Designing a minibinder against a DUF1697 domain-containing protein

The target, a DUF1697 domain-containing protein: MVYVAWLRGINVGGKGMISMAALKKMFERLGFGDVRTYINSGNVIFTTRAVSPAPLAKRIEDGIGEDFGFPVKVVLRTRDDMVALLKALPKTWQHDQRAQCNVMFLSREIDAPSILSALPSNPSVETVRYTPGAVLWRIDRSQVTRSRMTRIVGTAIYKNMTIRNANTVRRVHALMDDVKGA

The starting binder, 63 residues long: MKKEFKKLASFMSDEEKKVLLKHQDKIEKKLEKYIKENPDANSLEDIVSFFEKQVEEYGGKIK

Predicted starting complex, target first:
């Protein structure tokens, strides 16, 4: 089974530094196959026979603590999870010079359609959509100062999200599709 | 850059924005370096995490 691990909050501002080479070796030490990292934000594609995400995420988090000495939250998605997410993400939603488009991966504790009523979005300038496992968020860059989504920063909801821009998400999915081709 | 800095800082609380704006010249230079070294690190989480570190460095306690 092909997975991606989305690591939260590494390699930012000179803190929580993990080299991608060391991260790859740690995943290989855990017995995972086809390990590939994508960019310094900590997106790791790998294969394993394991089918239960929660025990698998715990193994990875424990390994990070052991090898790097600090806790990192890990969100796991299968290739099929990523296909379903990208079907829900409109093709016109692009992270580019015109717009910010983010995928907010939800931890199990907050993953429900009702999350939308807890988000302080401003529907006149931004769009949020729920799909199982994620909130999809888009805003034109010219309108960012009118966003109310900034109010999630520092909340428990934000703490239980791992966020990537849509460009990264699409690139990682394309890399996950390549794994089987050999 | 001053307009872009304010747009990016808008993700932060009012208290945190005060710290960021008080030290804007230094933090702006660090942000430019961070973006240059990490051209794909531009999600909401990446920007917020960068600013949180700056607030911690320059502002001390956030109430």
């Amino acid at each position: 089974m092909v997975y991606v691990a989305w690591l939260r909050g590494i390699n930012v501002g000179g803190k929580g530094m993990i080299s991608m080479a060391a991260l790859k070796k740690m995943f290989e030490r855990l017995g995972f196959g086809d390990v590939r990292t994508y960019i310094n934000s900590g997106n790791v594609i790998f294969t394993t026979r394991a089918v239960s995400p929660a025990p698998l995420a715990k193994r990875i988090e424990d390994g990070i603590g052991e090898d790097f000495g600090f806790p990192v939250k890990v969100v796991l998605r299968t290739r099929d999870d990523m296909v379903a997410l990208l079907k829900a993400l409109p093709k016109t939603w692009q992270h580019d010079q015109r717009a910010q488009c983010n995928v907010m991966f939800l931890s199990r504790e907050i993953d429900a359609p009702s999350i939308l009523s807890a988000l302080p979005s401003n529907p006149s300038v931004e769009t949020v959509r729920y799909t199982p496992g994620a909130v999809l968020w888009r805003i034109d860059r010219s309108q960012v100062t009118r966003s109310r989504m900034t109010r999630i920063v520092g909340t428990a909801i934000y703490k239980n999200m791992t966020i990537r821009n849509a460009n990264t998400v699409r690139r990682v999915h394309a890399l996950m599709d390549d794994v089987k081709g050999a | 850059m001053k307009k872009e800095f304010k747009k990016l800082a808008s993700f932060m609380s009012d208290e945190e924005k005060k710290v960021l704006l008080k030290h804007q010249d230094k933090i702006e230079k660090k942000l430019e370096k961070y973006i240059k070294e990490n051209p794909d690190a531009n999600s909401l989480e990446d920007i917020v995490s960068f600013f949180e570190k700056q607030v911690e460095e320059y502002g001390g306690k956030i109430k």

The site on the target includes a glycine-rich loop from R8 to K15, a polar patch around N40, H95, R141 and N165, a strand containing I163, and a largely hydrophobic surface formed by T150, I152, V153 and Y158. All structures and effects on binding here are computed, not measured. Each mutant is built on the working design, the best so far, and compared with it. Below, target residues are labelled as such; all others belong to the binder.

We begin with K7->R + F50->M, in helices 1 and 3. The starting binder cannot be placed reliably on the target, so neither residue has known contacts. The mutant shows reduced predicted binding. Its placement is also uncertain, leaving the loss unexplained.

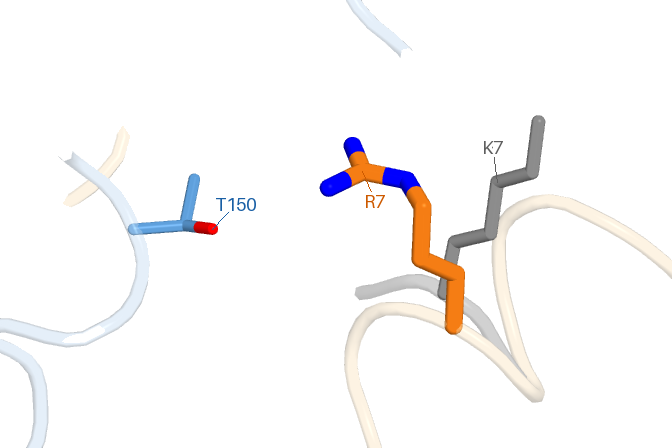
K7->R near target T150, with designs superimposed, the old side chain gray, the new one orange and target residues blue. In every panel, a dashed line is a polar contact in that particular model; a bond that most other predictions lack is treated as absent in the text.

N42->Y + L44->F + F50->A adds aromatic rings around the start of helix 3 and removes one further along. This binder is predicted to attach less firmly. There is still no dependable structure to interpret.

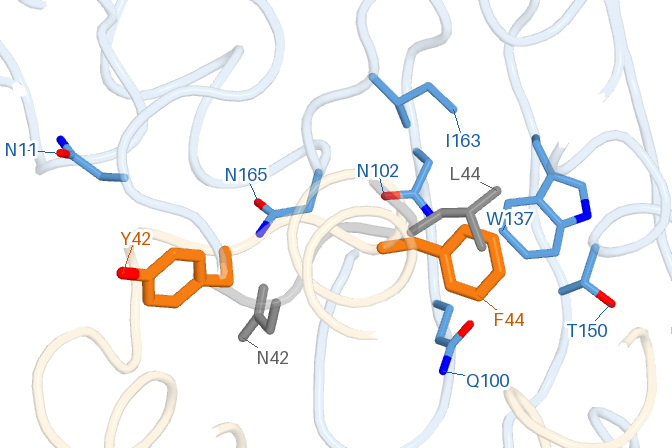
L44->F and N42->Y among target N102, T150, I163 and N165.

F11->Y + D40->N adds a hydroxyl in helix 1 and neutralizes a loop charge. The binder is expected to bind less tightly, and its contacts remain unknown.

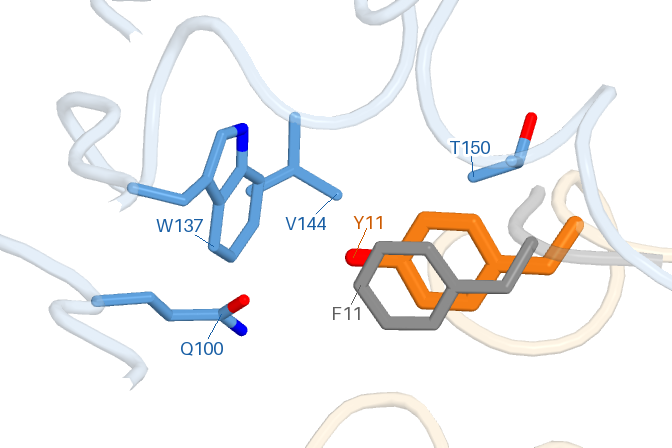
F11->Y near target Q100, W137, V144 and T150.

F11->A + Y34->F + L44->I alters one side chain in each helix. Predicted affinity falls, again without a trustworthy pose, so the starting sequence remains the working design.

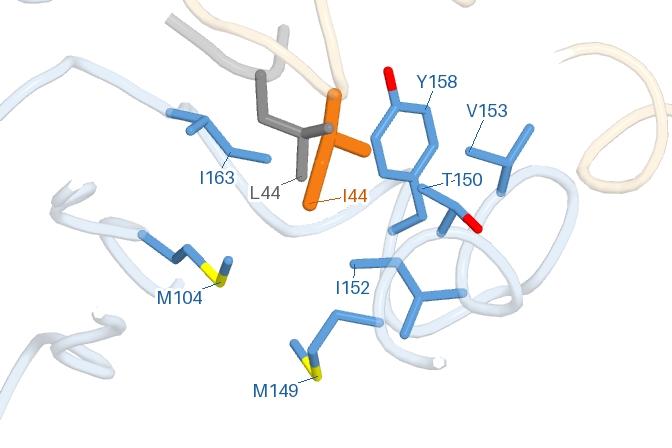
L44->I near target T150, I152, V153 and Y158.

K7->R + A41->R puts arginines in helix 1 and the loop before helix 3. The computed verdict is greatly improved binding, and both are carried forward. The binder now has a defined pose: R7 lies against target S142 and V144, while R41 hydrogen-bonds to target N40 and the backbone of target I10 and N11. Arginine's reach and multiple donors plausibly let R41 bridge two target loops, though neither mutation is tested alone.

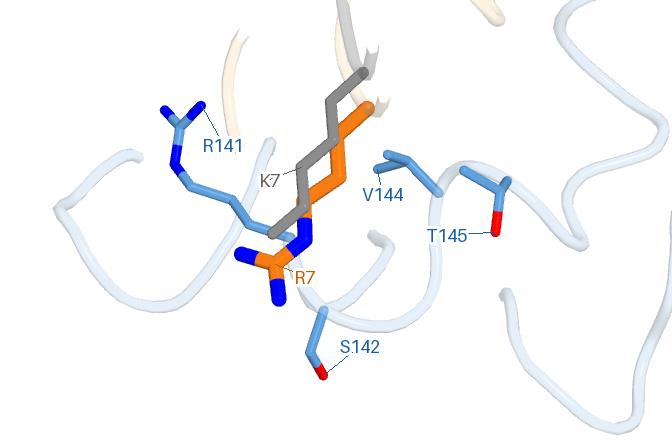
K7->R beside target R141, S142, V144 and T145.

Next comes S43->T + K53->R. Loop residue S43 rests on target I163, R164 and N165, and K53, in helix 3, bonds to the backbone of target G13. The mutant shows improved predicted binding and becomes the working design. T43 adds target N102, while R53 touches target V12 and bonds to the backbone of target K15. Elsewhere, Y34 gains target V12 and N38 bonds to target N40, which may help outweigh some lost helix 1 contacts.

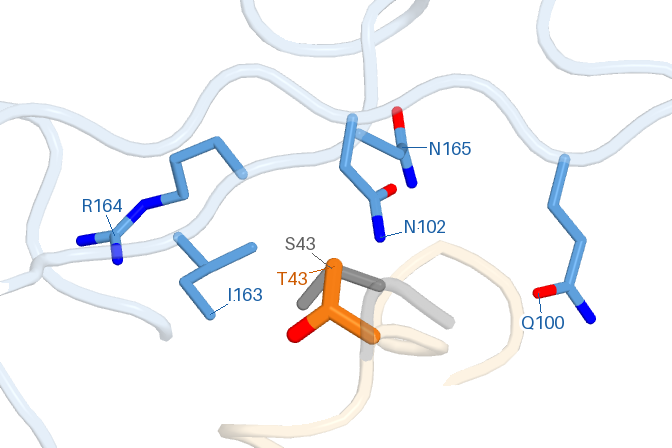
S43->T with target N102, I163, R164 and N165.

In Y34->K + E52->Q, the helix 2 tyrosine leans on target V12, whereas E52 has no steady partner. The binder is predicted to attach far less firmly. It loses its defined pose, perhaps because charged lysine is a poor substitute for a ring against valine.

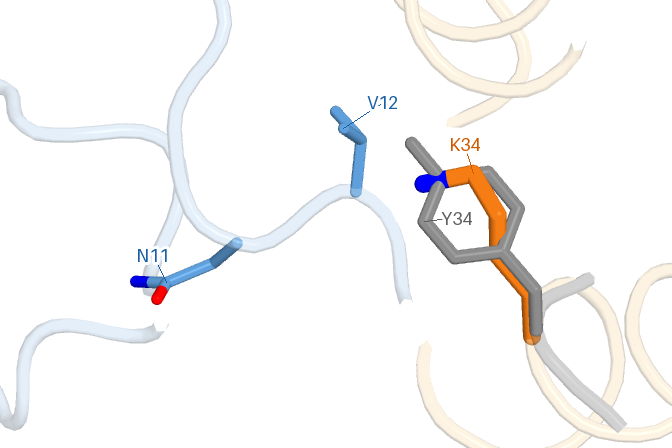
Y34->K near target N11 and V12, with designs superimposed.

F11->A + N42->D + L44->I changes three interface residues. F11 touches target T150, N42 bonds to target H95 and N165, and L44 sits against target T150, I152 and V153. Binding is expected to be less tight. D42 adds a salt bridge to target R141 and A11 meets target V153, but I44 keeps only target T150. Thinner packing, including losses at Y34 and V48, may outweigh the new charge pair.

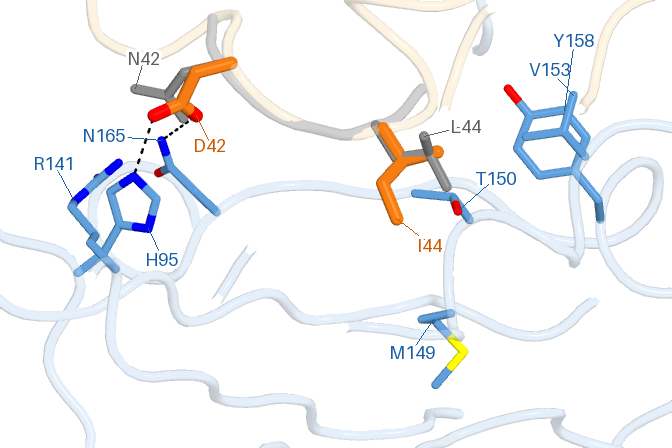
L44->I and N42->D with target H95, R141, T150, V153 and N165.

Before R7->E + N38->T, R7 only grazes target T145, and loop residue N38 bonds to target N40. With these mutations, predicted affinity falls sharply. E7 pairs with target R151, T38 lacks the old bond, and the binder shifts, separating R41 from the backbone of target I10 and N11. A new salt bridge apparently cannot repay the disruption of that network.

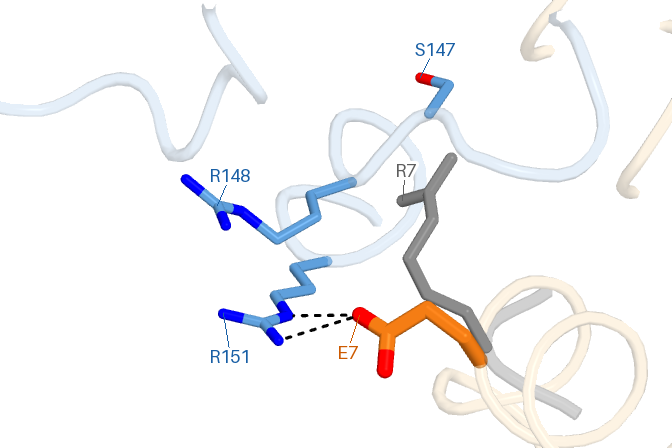
R7->E near target S147, R148 and R151, with designs superimposed.

F11->A + N38->H + V48->A alters the contacts of F11 with target T150, N38 with target N40, and helix 3 residue V48 with target V153 and Y158. The computed verdict is much worse binding. No reliable pose remains; shrinking two hydrophobic side chains together may leave too little to cover the nonpolar patch.

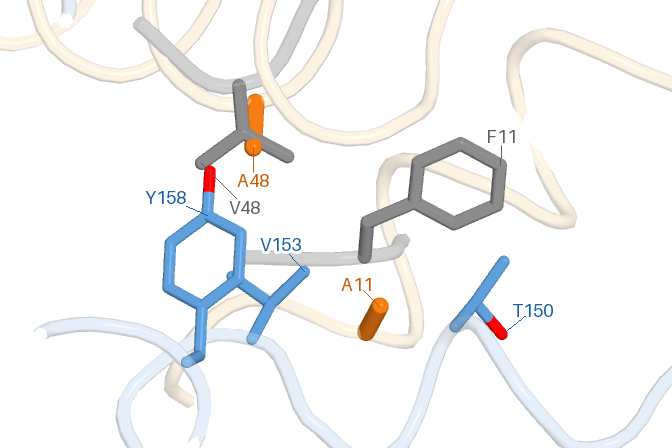
V48->A and F11->A with target T150, V153 and Y158.

N38->H + D40->E + L44->I revisits the bond to target N40 and the leucine's hydrophobic contacts, and changes D40, whose backbone bonds to target N165. The mutant shows reduced predicted binding. H38 and E40 preserve those bonds, and E40 also reaches target I39, but I44 lacks target I152. Isoleucine branches closer to the backbone and may fit less well, though the loop changes could also contribute.

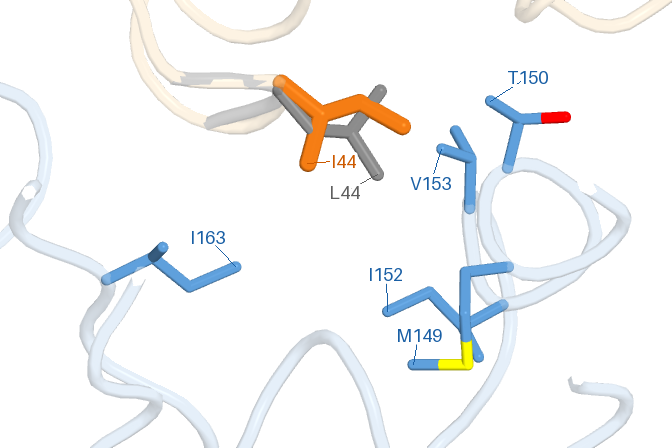
L44->I beside target M149, T150, I152 and V153.

R41->Y + D46->L replaces the arginine bonded to the backbone of target I10, N11 and N40, along with a helix 3 aspartate that brushes target V12. The binder is predicted to attach far less firmly. Its placement becomes uncertain, probably because tyrosine's single hydroxyl cannot reproduce arginine's spread of hydrogen bonds, although L46 may share the blame.

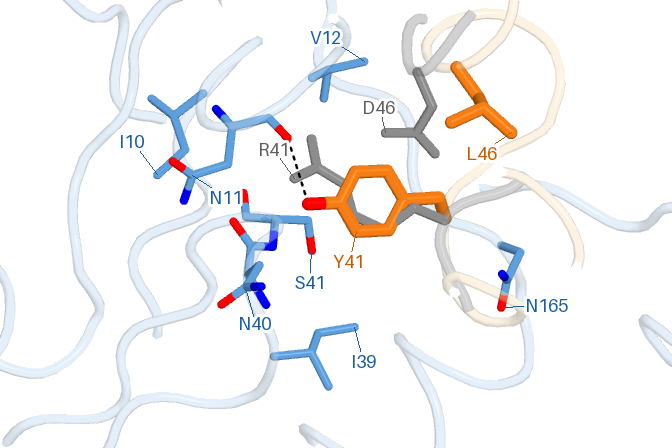
R41->Y and D46->L with target I10, N11, V12 and N40.

In T43->I + E45->M + S49->Y, T43 lies along the target strand, E45 bonds to the backbone of target I163, and S49 touches target V12. Binding is expected to be far less tight. M45 and Y49 both contact target R8, but the binder moves, I43 has no steady partner, and N42 loses target H95 and N165. The added bulk may pry the loop out of position.

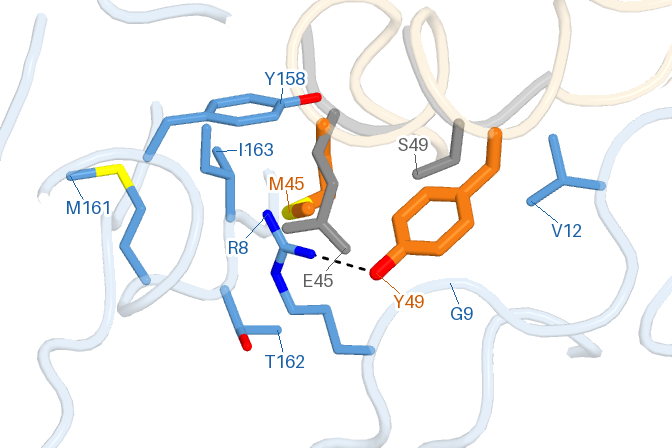
E45->M and S49->Y with target R8, V12, Y158 and I163.

Y34->F + N42->D + G59->A changes the ring on target V12, the asparagine bonded to target H95 and N165, and a helix 3 glycine without steady contacts. Predicted affinity rises, and all three are carried forward. F34 and D42 keep those partners, while A59 stays off the interface. Salt bridges form from D42 to target R141 and from E45 to target R8. Charge pairing is a plausible reason, but D42 also appears in an earlier losing mutant, so the accompanying changes matter.

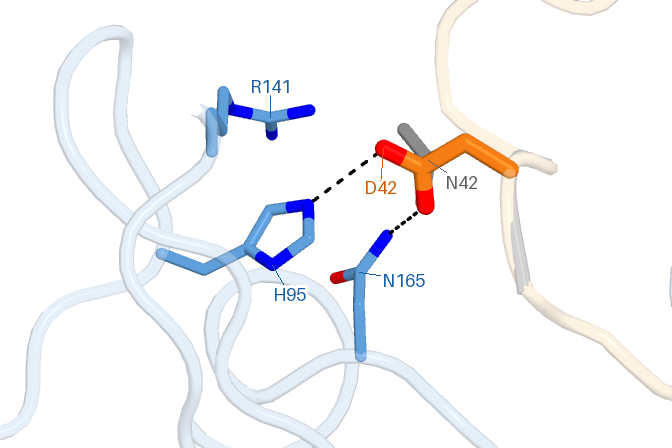
N42->D with target H95, R141 and N165.

In R7->H + D40->G + E52->H, the main existing contact is the backbone bond from D40 to target N165. The computed verdict is much worse binding. G40 keeps that bond and H7 rests on target T145, yet R41 loses its bond to target N11 and D42 its salt bridge. Glycine's flexibility may loosen the loop that positions both.

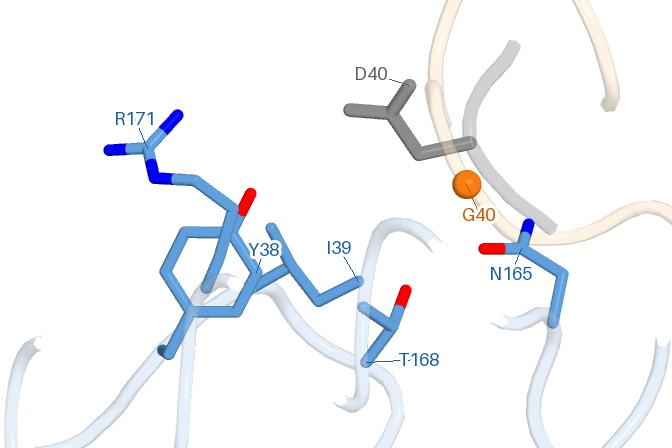
D40->G near target Y38, I39 and N165.

L8->F + Q24->S changes residues in helices 1 and 2 that have no lasting target contact. The mutant shows essentially unchanged predicted binding and is not kept. Neither replacement engages the target, which likely explains the indifference.

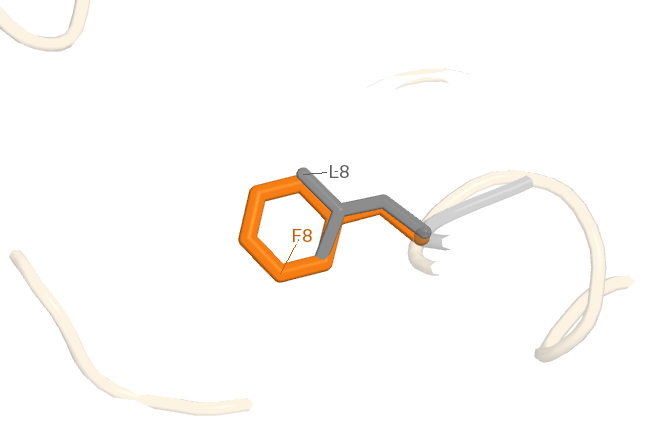
L8->F, with no target residue close enough to draw.

L8->F + F11->A + L44->I combines that noncontacting leucine position with the two that touch target T150. The binder is predicted to attach about as firmly, so the working design stays. All three new residues touch target T150, and A11 also meets target V153. I44 trades target I152 and V153 for target M149. The added ring at F8 may offset packing lost elsewhere.

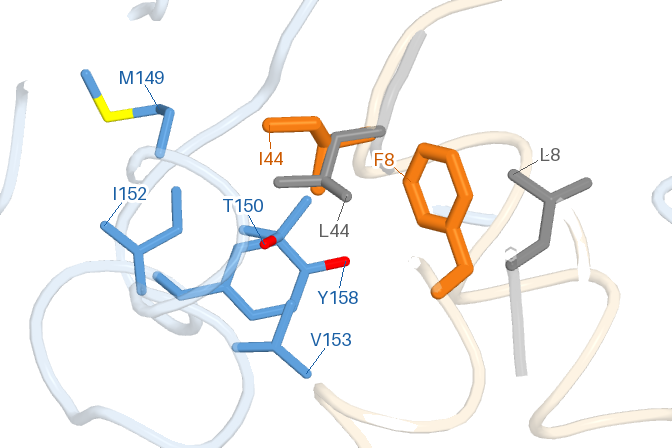
L44->I and L8->F with target M149, T150, I152 and V153.

The best design overall, predicted to bind far better than the start, carries K7->R + Y34->F + A41->R + N42->D + S43->T + K53->R + G59->A: MKKEFKRLASFMSDEEKKVLLKHQDKIEKKLEKFIKENPDRDTLEDIVSFFERQVEEYAGKIK

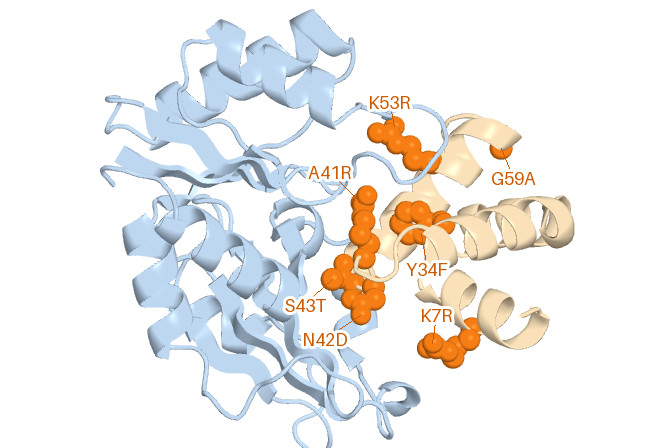
The final complex, with the target pale blue, the binder pale orange and side chains that differ from the start as orange spheres.

Against this target, the predictions favor a well-positioned polar loop: N38 bonding to target N40, aspartate at 40, arginine at 41 reaching the backbone of target I10, N11 and N40, aspartate at 42 facing target H95, R141 and N165, and a compact threonine at 43 along the strand. In helix 3, they favor glutamate at 45 for target R8 and I163, and arginine at 53 for the backbone of target K15.

They also favor hydrophobic cover around this network, with F11, L44 and V48 on the target surface from T150 to Y158, and rings at 34 and 50 beside a small S49 on target V12. Because the mutations come in groups, individual blame is uncertain, but the largest predicted losses argue against glutamate at 7, lysine at 34, glycine at 40, tyrosine at 41, bulk at 43 and 49, and trimming 11 and 48 together. New contacts seem worth little if they displace the loop.